Designing a nanobody against UPF0122 protein BN85306380

The target is UPF0122 protein BN85306380 from Mycoplasmatota, or possibly one domain of it: MDTLEKNQRLNALYSIYQDLLTEKQRLYFNAYYLDDYSLQEVATLFQVSRNAVFDQLKKTEEHLVKFEDVLKLNEQKEKRKAYLTSYFETKDTDYLIKLKEMDEI

The starting nanobody, numbered sequentially like the target, is: QVQLQESGGGLVQPGGSLRLSCAASGSISSISIMGWYRQPPGKQREWVATISSGGSILYADSVKGRFAISRDNAKNTVYLQMNDLKPEDTAVYYCNAMSGGAKSWGQGTQVTVSS

In silico complex, binder last:
């Protein structure tokens, strides 16, 4: 997985699952991935070692992947987007039926 | 929109148990997940447990093995069984639901575990 694709995926998962993370995990993720601080700059900002920042970011990535493996909310979001796009391209109401079926509880 | 009403909080001694309930009403057909969060005194709200419409469950590490989330689809109600309660479990507990990408929150119910 190239770095751009990995970052795009992590940001998508973060937008869905950030409330399941600790405050510390969100602060580090925001600084590194959203605000573009380097590992060393994040370390300076939070008065920890560079290795502590790296370890916390890796743990946070693992949590986001685990949440998606179990809950599949990003996968469902992408499927809804695809059905909606297909409806606007084709005007085939079967895509609207598929969207309705996804939201069944 | 989805409306959520929590109940079941109270005062309990360490080692005790409580069962929280969260009843959902309104536009409930599109709810994808429901869950519990808590806000300890002087701290930010933190995640506790989540249950999906398909029955998948996740727990925060701090409660795993002591808390159990479940749901009753006929009543549109989610429960949190809290066992072996500790003083650090003291918090306002909030139910939430995600529907169409939007989150709804209840008013919260106080759980106090006195040491």
């Amino acid at each position: 997985m190239d770095t751009l694709e990995k970052n795009q995926r992590l940001n998508a998962l973060y937008s869905i699952y950030q409330d399941l993370l600790t405050e510390k995990q969100r602060l580090y993720f925001n600084a590194y991935y959203l605000d573009d601080y380097s590992l060393q700059e994040v370390a300076t900002l939070f008065q920890v070692s560079r290795n502590a920042v790296f370890d916390q970011l890796k743990k946070t990535e693992e949590h986001l992947v685990k949440f998606e493996d179990v809950l599949k909310l990003n996968e469902q979001k992408e499927k809804r987007k695809a059905y909606l796009t297909s409806y606007f391209e084709t005007k085939d109401t079967d895509y609207l039926i598929k969207l309705k079926e996804m939201d069944e509880i | 929109q989805v409306q959520l009403q929590e109940s079941g909080g109270g005062l309990v001694q360490p080692g005790g148990s409580l069962r929280l309930s969260c009843a959902a009403s309104g536009s409930i057909s599109s709810i994808s997940i429901m869950g519990w969060y808590r806000q300890p005194p002087g701290k930010q709200r933190e995640w506790v447990a989540t249950i999906s419409s398909g029955g998948s469950i996740l727990y925060a590490d701090s409660v795993k093995g002591r808390f159990a989330i479940s749901r009753d689809n006929a009543k549109n109600t989610v429960y949190l069984q809290m066992n072996d309660l500790k003083p650090e479990d003291t918090a306002v507990y909030y139910c939430n639901a995600m529907s169409g990408g939007a989150k709804s929150w209840g008013q919260g119910t106080q759980v106090t575990v006195s040491s």

All structures and binding effects described here come from computation, not measurement.

1. What does S56N+G100R do? In the nanobody's CDR2, Ser56 rests against the target's Val70 and hydrogen-bonds to its backbone, while Gly100 in CDR3 has no lasting contact. Predicted binding is improved, and both substitutions are kept. Asn56 preserves the serine's interactions, and Arg100 adds a salt bridge to the target's Asp103. That charge pair is the likeliest source of the gain, though it is not tested alone.

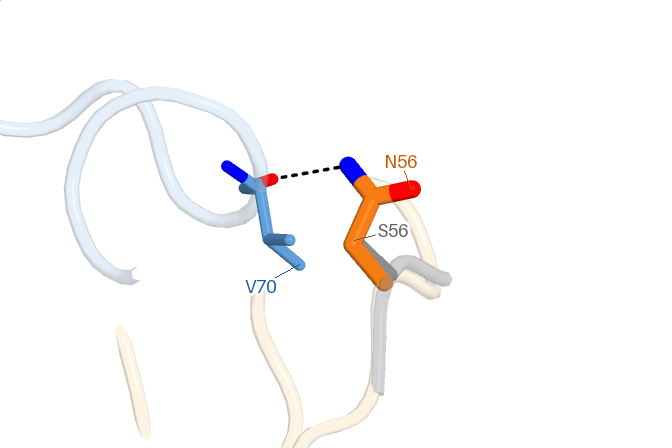
S56N beside the target's Val70, with the old side chain in gray, the new one in orange and target residues in blue. Dashes in these pictures mark polar contacts in a single prediction; the text follows the consensus of the predictions, so the two can differ.

2. How does S29A+S53R fare? Ser29 in CDR1 grazes the target's Asp103, Glu104 and Ile105, and Ser53 in CDR2 leans on Ile105. The candidate ranks better and becomes the running best. Ala29 still brushes that tail, while Arg53 lightly touches the target's Met102, Asp103 and Glu104. A positive charge may suit this acidic stretch, although no salt bridge appears.

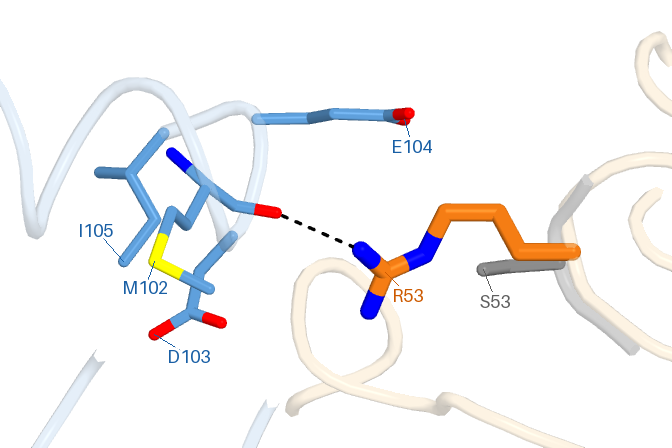
S53R with the target's Met102, Asp103, Glu104 and Ile105.

3. What happens with I57W+K103A? Ile57 in CDR2 only skims the target's Val70, while the nanobody's Lys103, in CDR3, forms a salt bridge with the target's Asp19. Computed binding goes down sharply, and no reliable complex emerges. Alanine cannot pair with Asp19, a plausible cause, but the bulky tryptophan could also contribute.

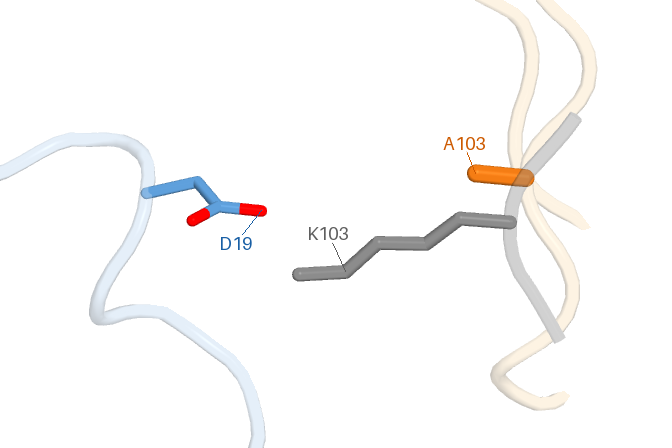
K103A with the target's Asp19.

4. And S52N+L58K? Both sit in CDR2, where Ser52 brushes the target's Leu71 and Leu58 lies against its Phe67, Val70 and Leu71. This pair ranks far worse, leaving the binding position uncertain. The lysine is the natural suspect, since burying a charge against such a hydrophobic patch is usually costly.

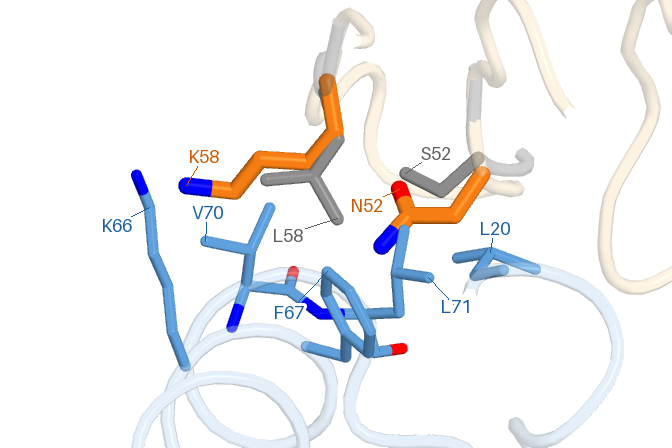
L58K+S52N laid onto the earlier design's pose, with the target's Leu20, Phe67, Val70 and Leu71.

5. Does the single substitution I33V matter? Ile33 in CDR1 sits against the target's Leu73. The candidate outperforms the running best in silico and replaces it. Valine, one carbon smaller, keeps the same hydrophobic contact. It may fit a little more comfortably, but the contacts do not explain the gain.

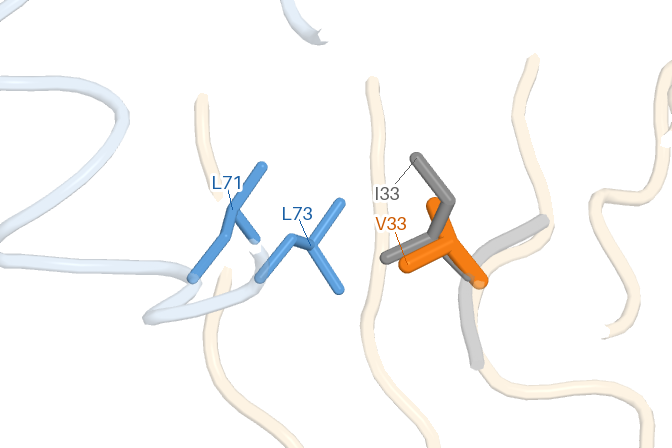
I33V with the target's Leu71 and Leu73.

6. What comes of V33E+R100G? Val33 meets the target's Leu73, and Arg100 pairs with its Asp103. Predicted binding is greatly reduced, with no dependable structure for the complex. Glutamate brings a charge to a hydrophobic contact, and glycine gives up a salt bridge. Either could be responsible.

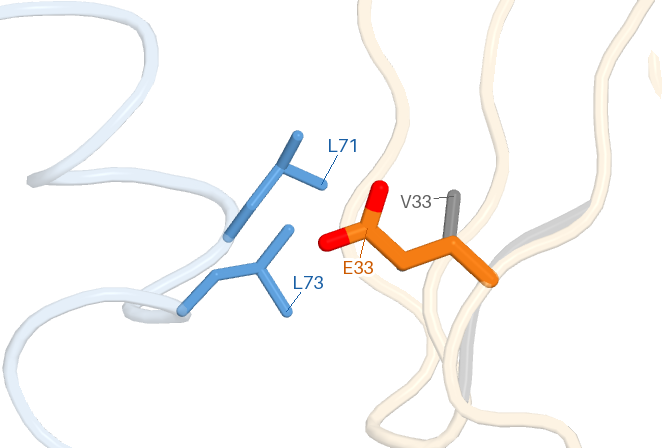
V33E laid onto the earlier design's pose, with the target's Leu71 and Leu73.

7. What about S32K+S52E? Ser32 in CDR1 just reaches the target's Leu73, as Ser52 does its Leu71. The result ranks far worse, and the nanobody cannot be placed with confidence. Both substitutions put charges beside leucines, which probably offer little to repay the loss of surrounding water.

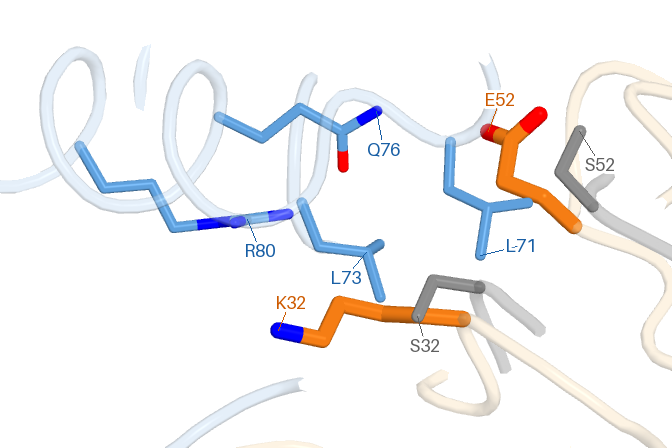
S32K+S52E with the target's Leu71, Leu73, Gln76 and Arg80.

8. Where does S52N+G55S+I57T+L58V lead? In CDR2, Ser52 grazes the target's Leu71, Gly55 has no steady partner, Ile57 skims Val70, and Leu58 covers Phe67, Val70 and Leu71. Computed binding goes up, and all four are carried forward. Asn52 now nestles against Leu71 and hydrogen-bonds to its backbone, while the nanobody's Asn56 loses its bond to Val70. Val58 retains the hydrophobic contacts, and Ser55 and Thr57 add none. Credit cannot be divided, but Asn52's presence here points further to Lys58 as the trouble in candidate 4.

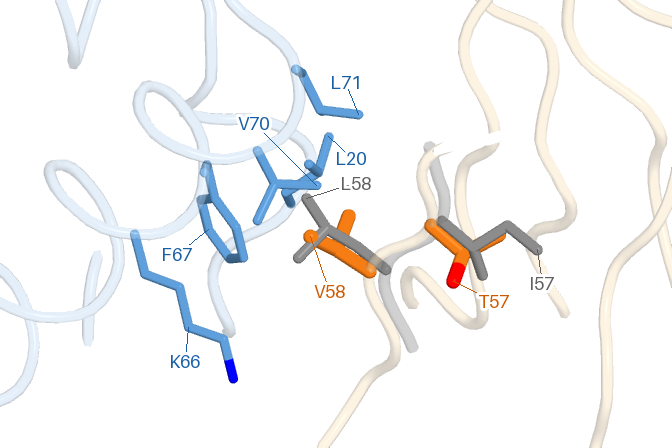
L58V+I57T with the target's Leu20, Phe67, Val70 and Leu71.

9. How does S32R+N52L+R53P+T57N compare? Ser32 and Thr57 lightly touch the target's Leu73 and Val70, respectively. Asn52 hydrogen-bonds to the target backbone at Leu71, and Arg53 now does so at Asp103. The candidate underperforms heavily in silico and yields no trustworthy arrangement. Leucine and proline side chains cannot make those bonds, and proline may also distort CDR2.

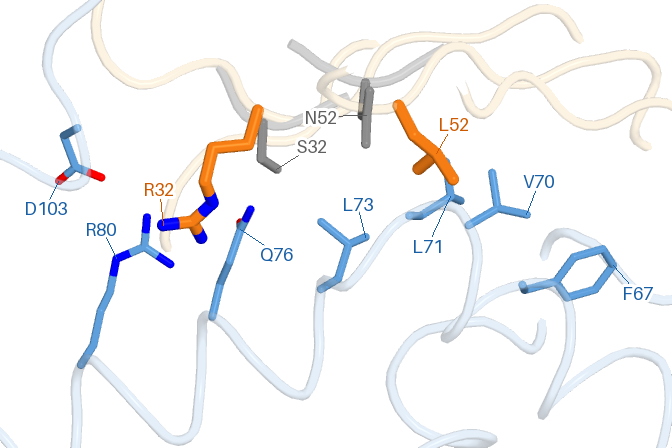
S32R+N52L laid onto the earlier design's pose, with the target's Val70, Leu71, Leu73, Gln76 and Arg80.

10. What is the effect of S32F+R53A+N56H+R100S? Ser32 brushes the target's Leu73 and Asn56 rests on its Val70, while Arg53 and Arg100 both engage its Asp103. Predicted binding is reduced. Phe32 settles against Leu73 and His56 stays on Val70, but Ala53 and Ser100 have no lasting contacts. Losing both arginines probably outweighs the extra packing.

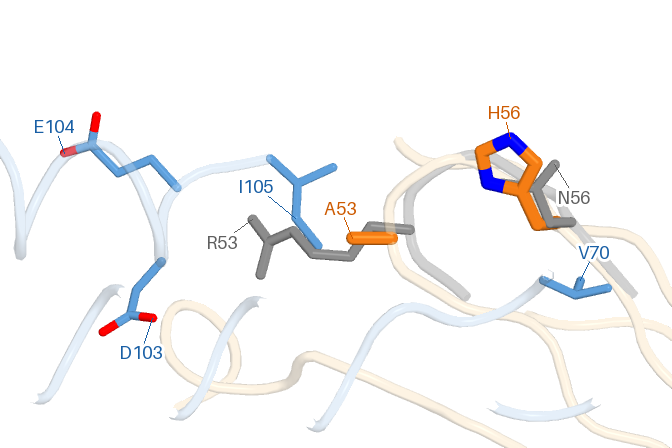
N56H+R53A with the target's Val70, Asp103, Glu104 and Ile105.

11. What follows from N56W+T57L? Asn56 lies against the target's Val70, which Thr57 only grazes. This candidate ranks far worse, with no clear binding position. Both replacements are larger and more hydrophobic, and this edge of the interface may not accommodate them.

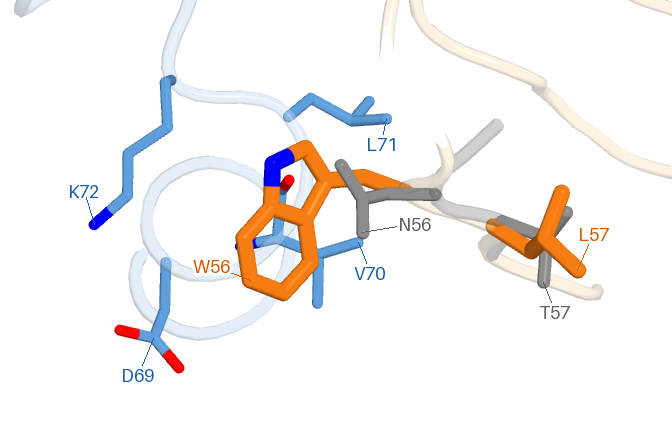
N56W+T57L laid onto the earlier design's pose, with the target's Asp69, Val70, Leu71 and Lys72.

12. And N56V by itself? Asn56 again starts out against the target's Val70. Computed binding goes down steeply, and the modelled complex is unreliable. Pairing two valines might seem natural, but valine branches close to the backbone and lacks asparagine's polar amide, either of which could unsettle CDR2. The contacts leave the cause open.

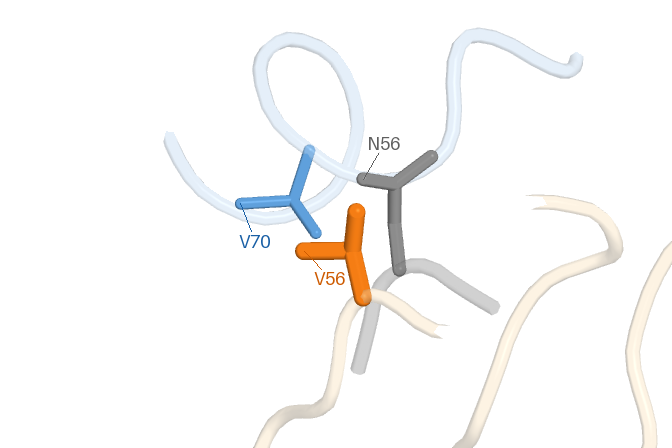
N56V with the target's Val70.

13. What does S32L+G54Q+A102G bring? Ser32 skims the target's Leu73, while Gly54 in CDR2 and Ala102 in CDR3 have no steady contacts. Predicted binding is improved, making this the running best. Leu32 lightly touches the target's Leu73, Gln76 and Arg80, while Gln54 and Gly102 remain uninvolved. The nanobody's Arg100 now lies against Arg80, despite their like charges. Broader packing may help, but no single substitution can claim the gain.

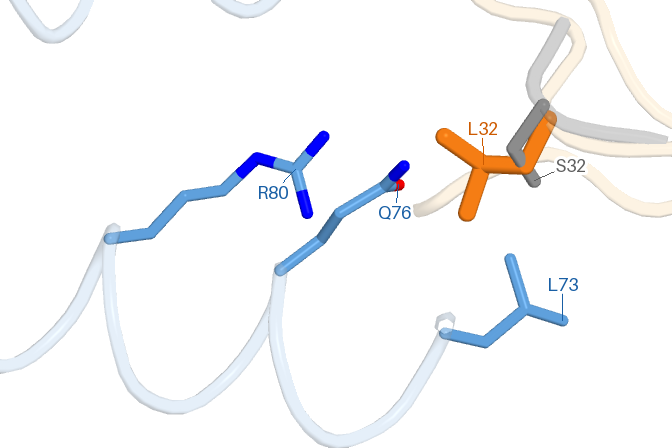
S32L with the target's Leu73, Gln76 and Arg80.

14. How does L32I+V33L+T50Q+N56S turn out? Leu32 brushes the target's Leu73, Gln76 and Arg80, and Val33 meets Leu73. In CDR2, Thr50 rests on the target's Leu71 and Asn56 on its Val70. The combination ranks far worse. Ile32 grazes only Leu73, Leu33 shifts to Leu71, Gln50 leaves Leu71 to skim Leu20, and Ser56 makes only glancing contacts. The hydrophobic core of the interface appears to loosen.

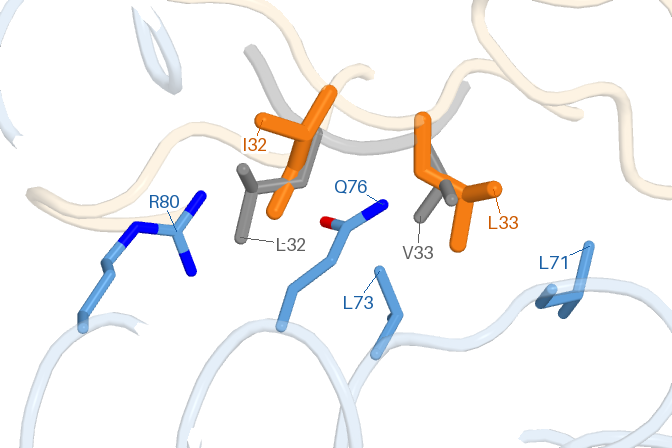
V33L+L32I with the target's Leu71, Leu73, Gln76 and Arg80.

15. What of N52D+R53L+V58T? Asn52 sits against the target's Leu71, and Val58 against its Phe67, Val70 and Leu71. Arg53 now leans on the target's Ile105 and hydrogen-bonds to the Met102 backbone. Predicted binding is sharply reduced, and no convincing complex forms. Aspartate and threonine add charge or polarity at the hydrophobic patch, while leucine removes a hydrogen-bond donor from the tail. Any of these could matter.

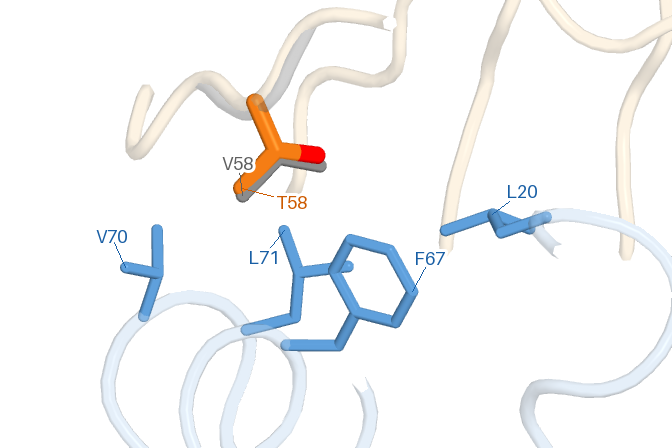
V58T laid onto the earlier design's pose, with the target's Leu20, Phe67, Val70 and Leu71.

16. Does V33L+M98R shift anything? Val33 contacts the target's Leu73, and Met98 in CDR3 grazes its Ile16 and Leu73. Predicted binding is essentially unchanged, so neither is kept. Leu33 reaches both Leu71 and Leu73, and Arg98 hydrogen-bonds to the Ile16 backbone, yet these additions bring no net gain. Leucine seems tolerable at 33, so it probably does not account for candidate 14 alone.

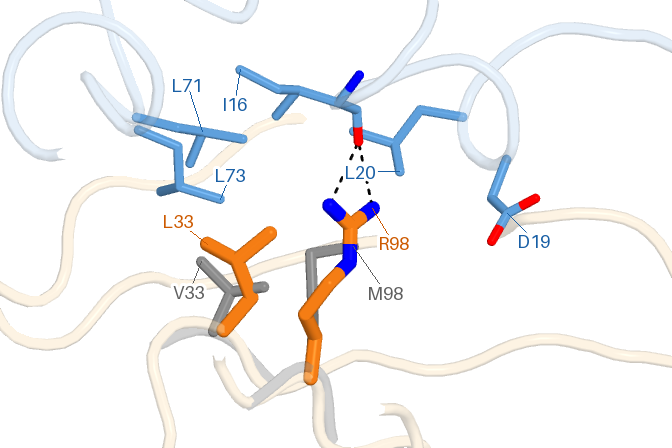
M98R+V33L with the target's Ile16, Asp19, Leu20, Leu71 and Leu73.

17. What results from T50I+N56L+T57Y+M98Y? Thr50 rests on the target's Leu71, Asn56 meets Val70, Thr57 skims Val70, and Met98 brushes Ile16 and Leu73. The candidate underperforms by a wide margin in silico. Ile50 extends to the target's Leu20, Tyr98 lies on Leu73, and the nanobody's Trp47 gains a hydrogen bond to the Leu20 backbone. However, Leu56 and Tyr57 make only light contact, and Asn52 and Val58 no longer press on Leu71. The added bulk may push CDR2 out of place.

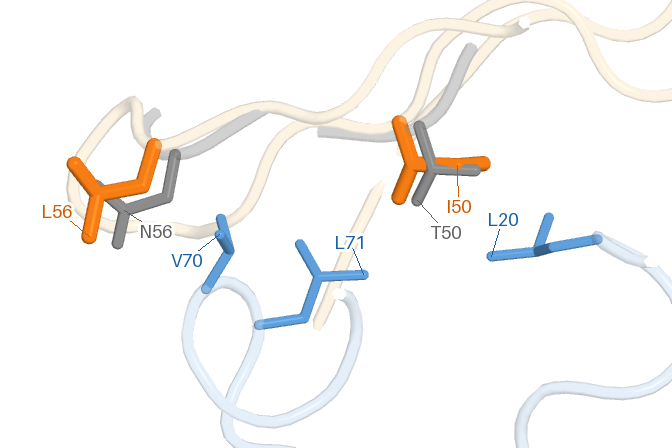
T50I+N56L with the target's Leu20, Val70 and Leu71.

The best design overall is candidate 13, which ranks far better than the start and has a confidently predicted interface. It carries S29A+S32L+I33V+S52N+S53R+G54Q+G55S+S56N+I57T+L58V+G100R+A102G.

Its sequence is: QVQLQESGGGLVQPGGSLRLSCAASGSIASILVMGWYRQPPGKQREWVATINRQSNTVYADSVKGRFAISRDNAKNTVYLQMNDLKPEDTAVYYCNAMSRGGKSWGQGTQVTVSS

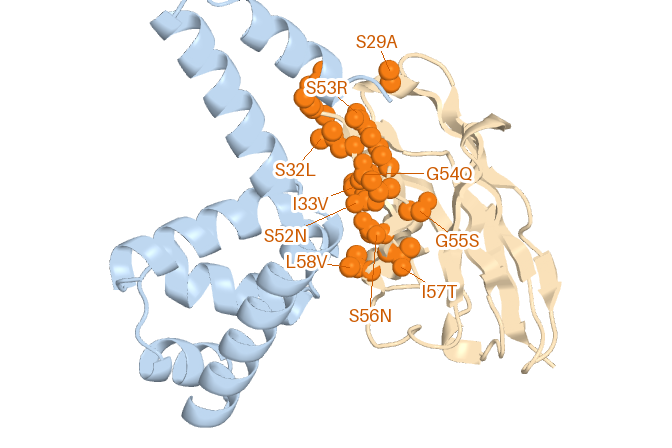
The whole final complex, with the target in pale blue, the nanobody in pale orange and side chains that differ from the start as orange spheres.

The predictions favor a close fit over the target's hydrophobic Leu20, Phe67, Val70, Leu71 and Leu73. On the nanobody, that means compact hydrophobic side chains at 33 and 58, with Thr50 and the framework's Trp47 alongside. Polar, uncharged asparagines suit 52 and 56, beside the target's Leu71 and Val70.

Around this patch, the predictions favor positive charges facing the target's acidic residues: Lys103 pairs with Asp19, Arg100 pairs with Asp103, and Arg53 meets the tail at Met102 and Ile105. The framework's Tyr37 and Gln44, never varied, contact the target's Asp19 and Glu23, respectively.

The changes to avoid are charges at nanobody positions 32, 33, 52 and 58, loss of the positive residues at 53, 100 and 103, and hydrophobic replacements at 56. Most of these warnings rest on combined substitutions, and only the predicted penalty for valine at 56 is shown in isolation.